# A nanobody interface with a HicA family toxin

The starting design is a nanobody (VHH) of 122 residues, modelled against a bacterial HicA family toxin from a type II toxin-antitoxin system.

Target: MSKREKLLSRLQNSLNDVRFEEACKIAEWIDFKRKGGKGSHCTDAHEGENLLLNFQNRNSFIKPYQARQLLEMVEKYGRDQDLPD

Starting design: QVQLQESGGGLVQAGGSLRLSCAVSGSGITILATDWYRQAPGKQRELVASLYDDGGTYYADSVKGRFTITRDNAKNTVYLQMNSLKPEDTAVYYCHAIIAEGGDEIYPSYYWGQGTQVTVSS

Predicted complex (target, then binder):
Amino acid sequence: MSKREKLLSRLQNSLNDVRFEEACKIAEWIDFKRKGGKGSHCTDAHEGENLLLNFQNRNSFIKPYQARQLLEMVEKYGRDQDLPD
Amino acid sequence: QVQLQESGGGLVQAGGSLRLSCAVSGSGITILATDWYRQAPGKQRELVASLYDDGGTYYADSVKGRFTITRDNAKNTVYLQMNSLKPEDTAVYYCHAIIAEGGDEIYPSYYWGQGTQVTVSS
Repeated sequence: MSKREKLLSRLQNSLNDVRFEEACKIAEWIDFKRKGGKGSHCTDAHEGENLLLNFQNRNSFIKPYQARQLLEMVEKYGRDQDLPD
Repeated sequence: QVQLQESGGGLVQAGGSLRLSCAVSGSGITILATDWYRQAPGKQRELVASLYDDGGTYYADSVKGRFTITRDNAKNTVYLQMNSLKPEDTAVYYCHAIIAEGGDEIYPSYYWGQGTQVTVSS
């Protein structure tokens, strides 16, 4: 499986278990740029994309719907050369 | 059935103010986030502001300091206060909501309003 496929599978199978720091790093890996975030939020945007990724830190995890949004953006913008092994 | 109804658009002179409203109707719903988008003629729809269920907000750089998003939980209504309006703010403004129906926060539903026209004359 490609790095992208492994990440998609990880996210798809673990929507309730995506950690806040993990989500913020994945967004950075898929070329989303930090646009805001205070306290418990991490807010990232991608040029030309209307979906804003916002992650709320709830006891170290993000909300499941935010993880689904991240999954959709990894599917759209994820590139193997940008992702870790 | 969930419906979003925008109101408050209109014609205003540059420097003026408008308040947009987005009323969310439906039973058994929890609003997880609400957003305002806008679309000017010939341009792509763009995110303007977001309000999350913990009170967190986001504003596009082009509207920071001028626009404020708020919510009246008793009315399930979200407002966009738009101050110091400029001609480049002219657009159709759309309300968007992420809604947990029946408590399903894993697979919420996404709803758009019909849009309300804001026109800022110079």

Numbering is sequential along each chain and follows no antibody scheme. All structures and outcomes are computed, and none is measured.

The binder covers two patches. On the target's strands, CDR2 sets Y52 against H41 and N54, Y58 against T43 and the loop residue L52, and D53 and D54 against Q56. Framework L47 also meets the target's L52. On the helical patch, the binder's L32, I98 and P108 surround Y65, while I106, Y107 and Y110 reach P64 and R68.

Each candidate is compared with the parent, the best design so far. Edits always refer to binder residues.

## Position 52 and the target's strands

The first candidate, Y52L/I98L, changes the CDR2 tyrosine lying on the target's H41 and N54 and a CDR3 isoleucine touching its Y65. If these edits were made, binding would probably be compromised. The leucines meet the target's N54, Q56 and Y65, and the binder's Y110 shifts its hydrogen bond from R68 to Q69. The altered shape at 98 may unsettle CDR3, although the pair does not establish this.

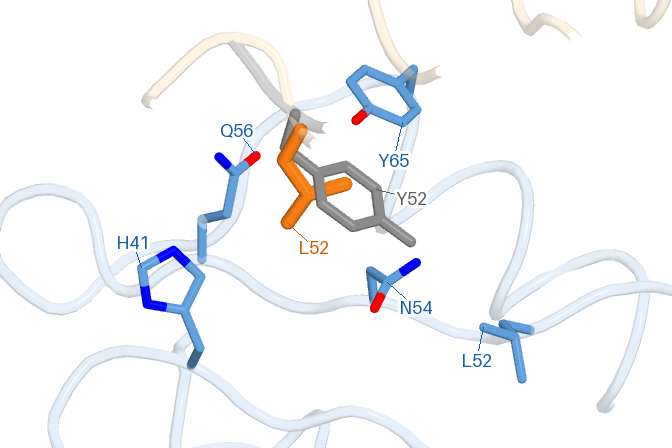
Y52L near target H41, N54 and Q56, with the old side chain gray, the new one orange and target residues blue. Dashes in these pictures mark polar contacts in a single prediction; the text goes by what most predictions agree on, which may be fewer bonds.

Y52S replaces the same ring, over the target's H41 and N54, with a small hydroxyl side chain. The predicted direction for binding is sharply downward. No reliable complex emerges, plausibly because serine is too small to cover this surface.

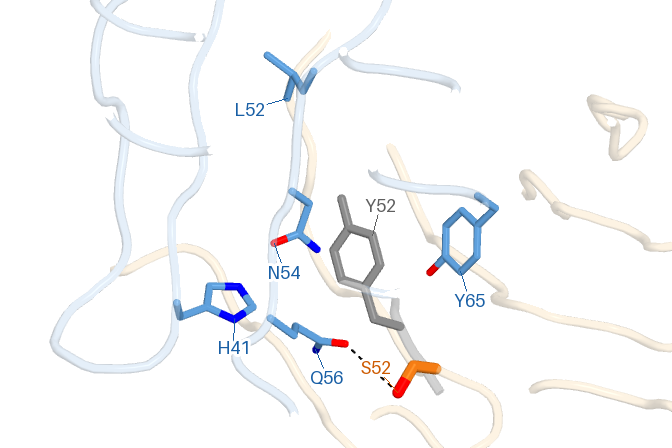
Y52S beside target H41, N54 and Q56.

Y52L/P108N combines the leucine with replacement of the CDR3 proline resting on the target's Y65. As far as predicted binding goes, the pair is detrimental. The asparagine only grazes Y65 and R68, and the binder's Y107 and Y110 both leave R68. New polar contacts, including a salt bridge from the binder's E105 to K63, apparently fail to compensate.

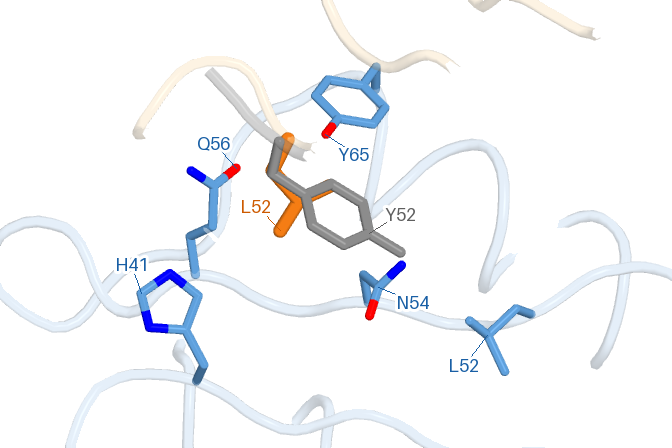
Y52L, from Y52L/P108N, beside target H41, N54 and Q56.

Y52L is next tried alone, again removing the ring from the target's H41 and N54. Against the target, it is predicted to perform on par with the parent, which is retained. Leucine trades H41 for Q56 and seems to supply enough bulk. The earlier losses therefore point to I98L and P108N, at least alongside this leucine.

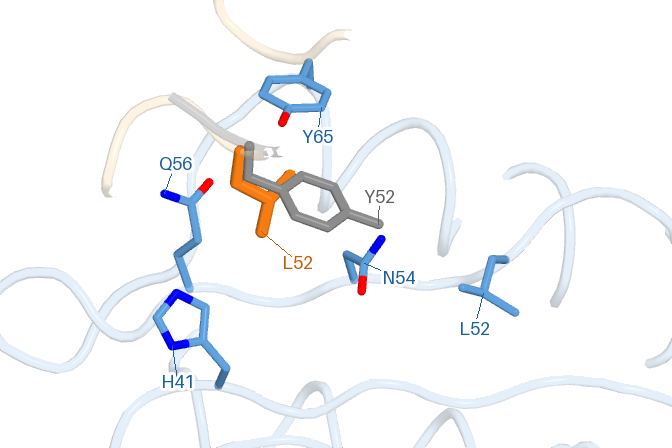
Y52L alone, beside target H41, N54 and Q56.

## CDR3 and the helical patch

Y107L/Y110W changes the tyrosines that lie against and hydrogen-bond to the target's R68, respectively. With these edits, binding would probably be severely compromised. The model finds no dependable arrangement. Tyrosine offers arginine both an aromatic face and a hydroxyl, so either loss could matter.

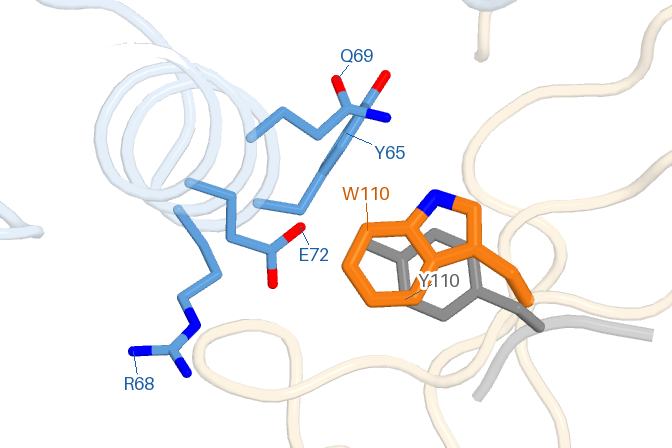
Y110W near target Y65, R68, Q69 and E72.

T57P/I106L alters a CDR2 threonine without steady target contact and an isoleucine that touches the target's P64 and bonds to R68 through its backbone. The expected effect on binding is strongly negative. The complex cannot be placed reliably. Proline might distort the CDR2 backbone, but its effect is not isolated.

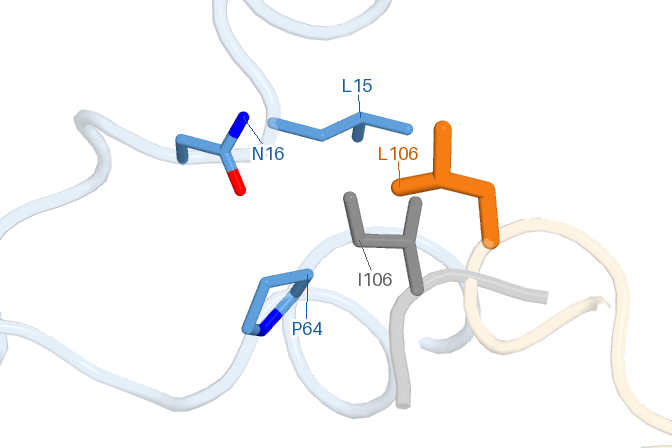
I106L near target L15, N16 and P64.

Y52G/Y110D removes the ring over the target's H41 and N54 and changes the hydrogen-bond partner of R68. For predicted binding, the combination is highly detrimental. No convincing pose remains, even though aspartate could in principle pair with arginine. The result agrees with a need for bulk at 52, without separating the edits.

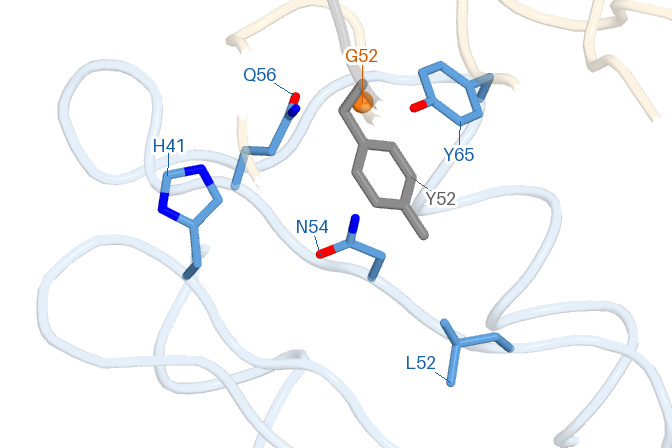
Y52G beside target H41, N54 and Q56.

## The CDR2 aspartates

D54N/Y110T changes an aspartate hydrogen-bonded to the target's H41 and Q56, together with the tyrosine bonded to R68. This variant is predicted to perform far worse than the parent. Its placement is uncertain. Asparagine keeps the shape of aspartate but loses the charge, and threonine lacks tyrosine's reach; either may be responsible.

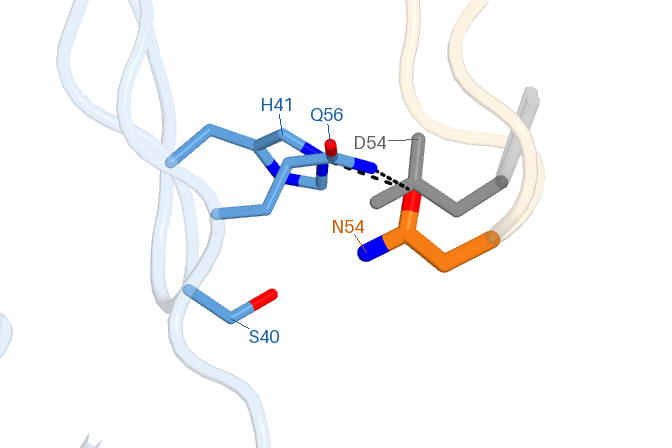
D54N near target S40, H41 and Q56.

L32W/D53R changes the CDR1 leucine touching the target's Y65 and the aspartate that hydrogen-bonds to Q56 and forms a salt bridge with K63. Were both made, binding would probably be badly weakened. No trustworthy complex results. Arginine would put a positive charge near the lysine, while tryptophan could crowd Y65.

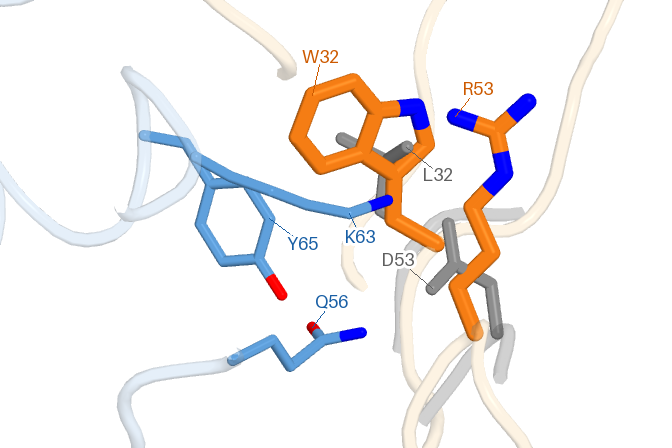
L32W/D53R laid onto the parent's pose, near target Q56, K63 and Y65.

L32V/D54R shortens that leucine beside the target's Y65 and replaces the aspartate bonded to H41 and Q56. Predicted binding falls steeply. The model again settles on no clear pose. A long cation is probably a poor substitute for a compact hydrogen-bond acceptor, though valine may also lose contact with Y65.

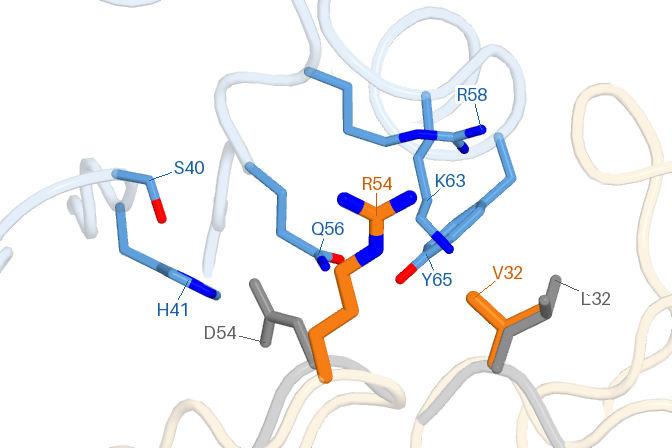
L32V/D54R laid onto the parent's pose, near target H41, Q56 and Y65.

D53Q changes only the aspartate paired with the target's Q56 and K63. As far as binding goes, it is predicted to be very detrimental. A reliable pose is lost with this single edit. Glutamine can still hydrogen-bond but is longer and neutral, which suggests that the salt bridge, the short reach or both are important.

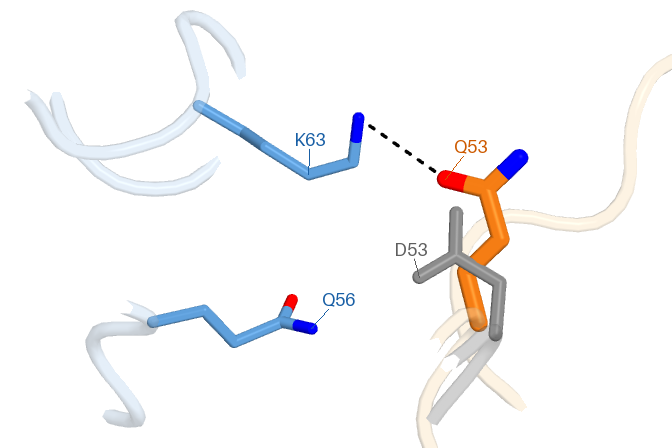
D53Q near target Q56 and K63.

## The edges of CDR1 and CDR2

G56Y adds a side chain where a CDR2 glycine just brushes the target's H41. The variant is predicted to perform better than the parent, and takes its place. The tyrosine lies against the target's G37 and H41 and hydrogen-bonds to T43 and the G37 backbone. Filling this space with a ring and a polar tip apparently outweighs some lost packing by the binder's Y52 and D54.

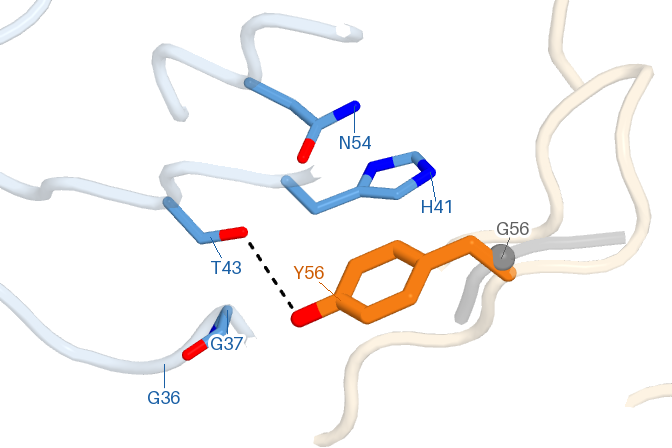
G56Y among target G36, G37, H41, T43 and N54.

T30S trims a CDR1 threonine that has no steady target contact. If it were made, binding would probably be essentially untouched. Serine also stays clear of the target, and the edit is not kept.

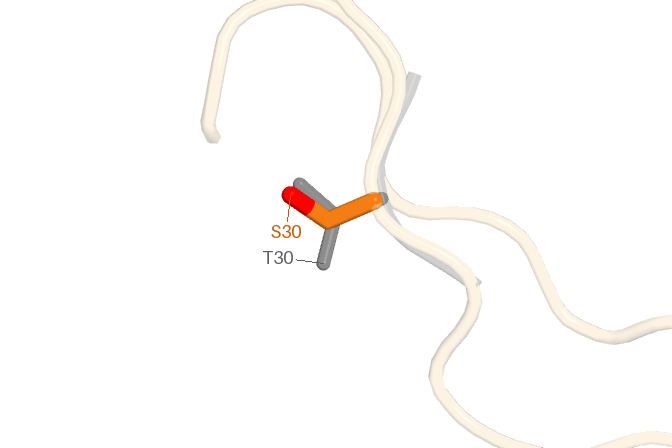
T30S, with no target residue close enough to be drawn.

Y58R/I106L changes the tyrosine over the target's T43 and L52 and the isoleucine on P64. The predicted direction is steeply downward. Arginine keeps the same partners, and leucine adds the target's L15 and a backbone bond to R68, but the binder's Y56 loses its bond to T43. These contacts hardly explain so large a fall; the ring at 58 may help position its neighbour.

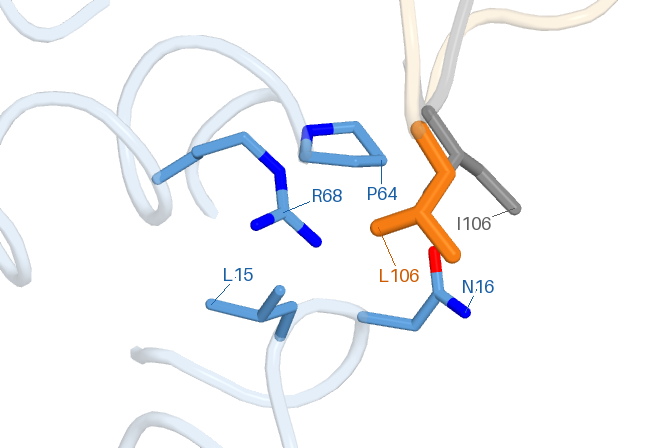
I106L near target L15, N16, P64 and R68.

Y56N/Y58G removes both rings, one at the target's G37, H41 and T43 and the other at T43 and L52. For binding, this is predicted to be severely detrimental. No credible complex is found. The starting design holds a pose with glycine at 56, so suspicion falls partly on 58, though neither edit is isolated.

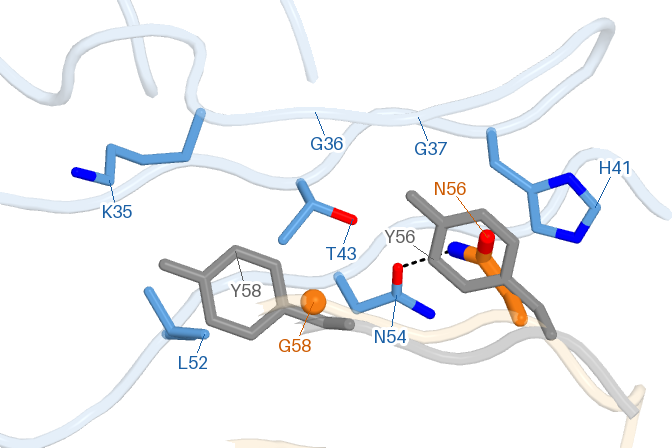
Y56N/Y58G near target G37, H41, T43 and L52.

## Around the target's Y65 and N54

A33E/I106T changes a CDR1 alanine that skims the target's Y65 and the isoleucine on P64. This variant is expected to outperform the parent, and both edits are carried forward. Glutamate hydrogen-bonds to Y65, threonine stays on P64, and the binder's Y52 and D54 regain packing with H41. The new bond is a plausible cause, but credit belongs to the pair.

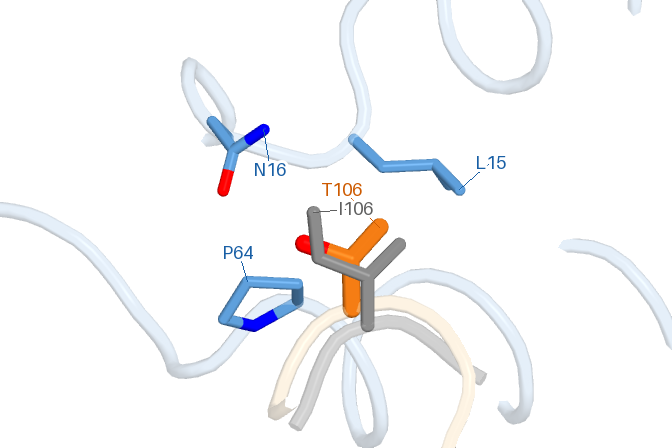
I106T near target L15, N16 and P64.

S50R/Y52L changes a CDR2 serine lacking steady target contact and the tyrosine on the target's H41 and N54. With these edits, binding would probably be improved, and both are kept. Arginine lies along the target's L52 and hydrogen-bonds to its backbone and to N54, while leucine covers N54 and Q56. The binder's R45 loses a backbone bond to the target's N50, and D54 shifts its packing from H41 to Q56. Since Y52L was neutral in an earlier parent, arginine is the likelier contributor, although it may need the room that leucine leaves.

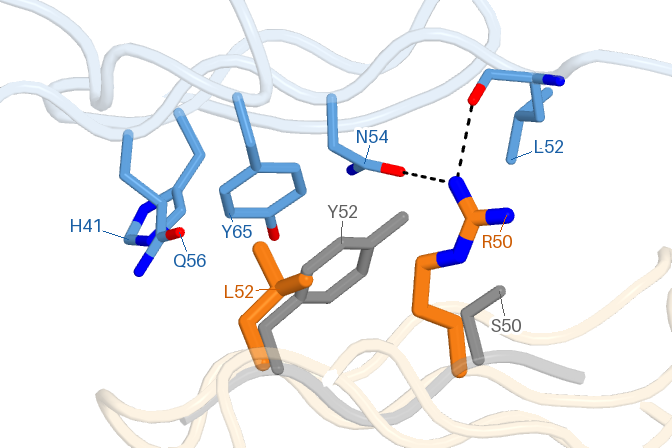
Y52L, from S50R/Y52L, near target H41, L52, N54 and Q56.

## What the target wants from a binder

The best design overall carries A33E/S50R/Y52L/G56Y/I106T. Its interface is modelled with confidence, and its predicted binding is far better than that of the start.

Final design: QVQLQESGGGLVQAGGSLRLSCAVSGSGITILETDWYRQAPGKQRELVARLLDDGYTYYADSVKGRFTITRDNAKNTVYLQMNSLKPEDTAVYYCHAIIAEGGDETYPSYYWGQGTQVTVSS

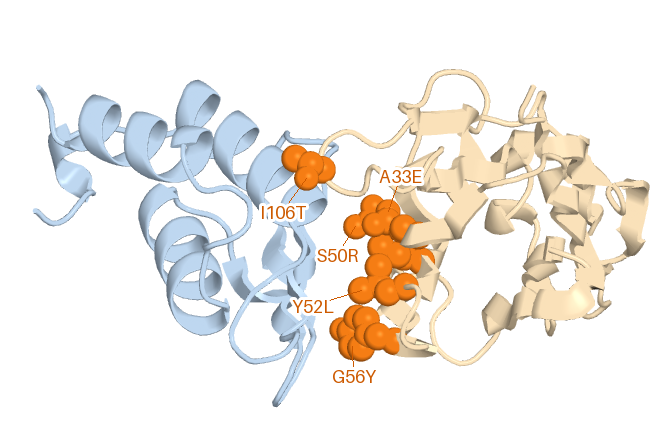
The final complex, with the target pale blue, the binder pale orange and side chains that differ from the start as orange spheres.

On the strand patch, the predictions favor aspartate at binder position 53 for the target's Q56 and K63, a sizeable side chain such as leucine or tyrosine at 52, and tyrosine at 56 to reach G37, H41 and T43. Combined edits also support arginine at 50 with leucine at 52, and retaining D54 and Y58.

On the helical patch, they favor keeping the binder's L32, I98 and P108 around the target's Y65, with glutamate at 33 as a hydrogen-bond acceptor, threonine at 106 on P64 and Y107 against R68. This evidence also comes from paired edits, and the binder's Y110 has no steady contact in the final model.

The clearest things to avoid are a very small residue at 52 and loss of the aspartate at 53. Replacing D54, Y58 or the CDR3 tyrosines, or putting proline at 57, also warrants caution, since every candidate that does so is predicted to bind far worse.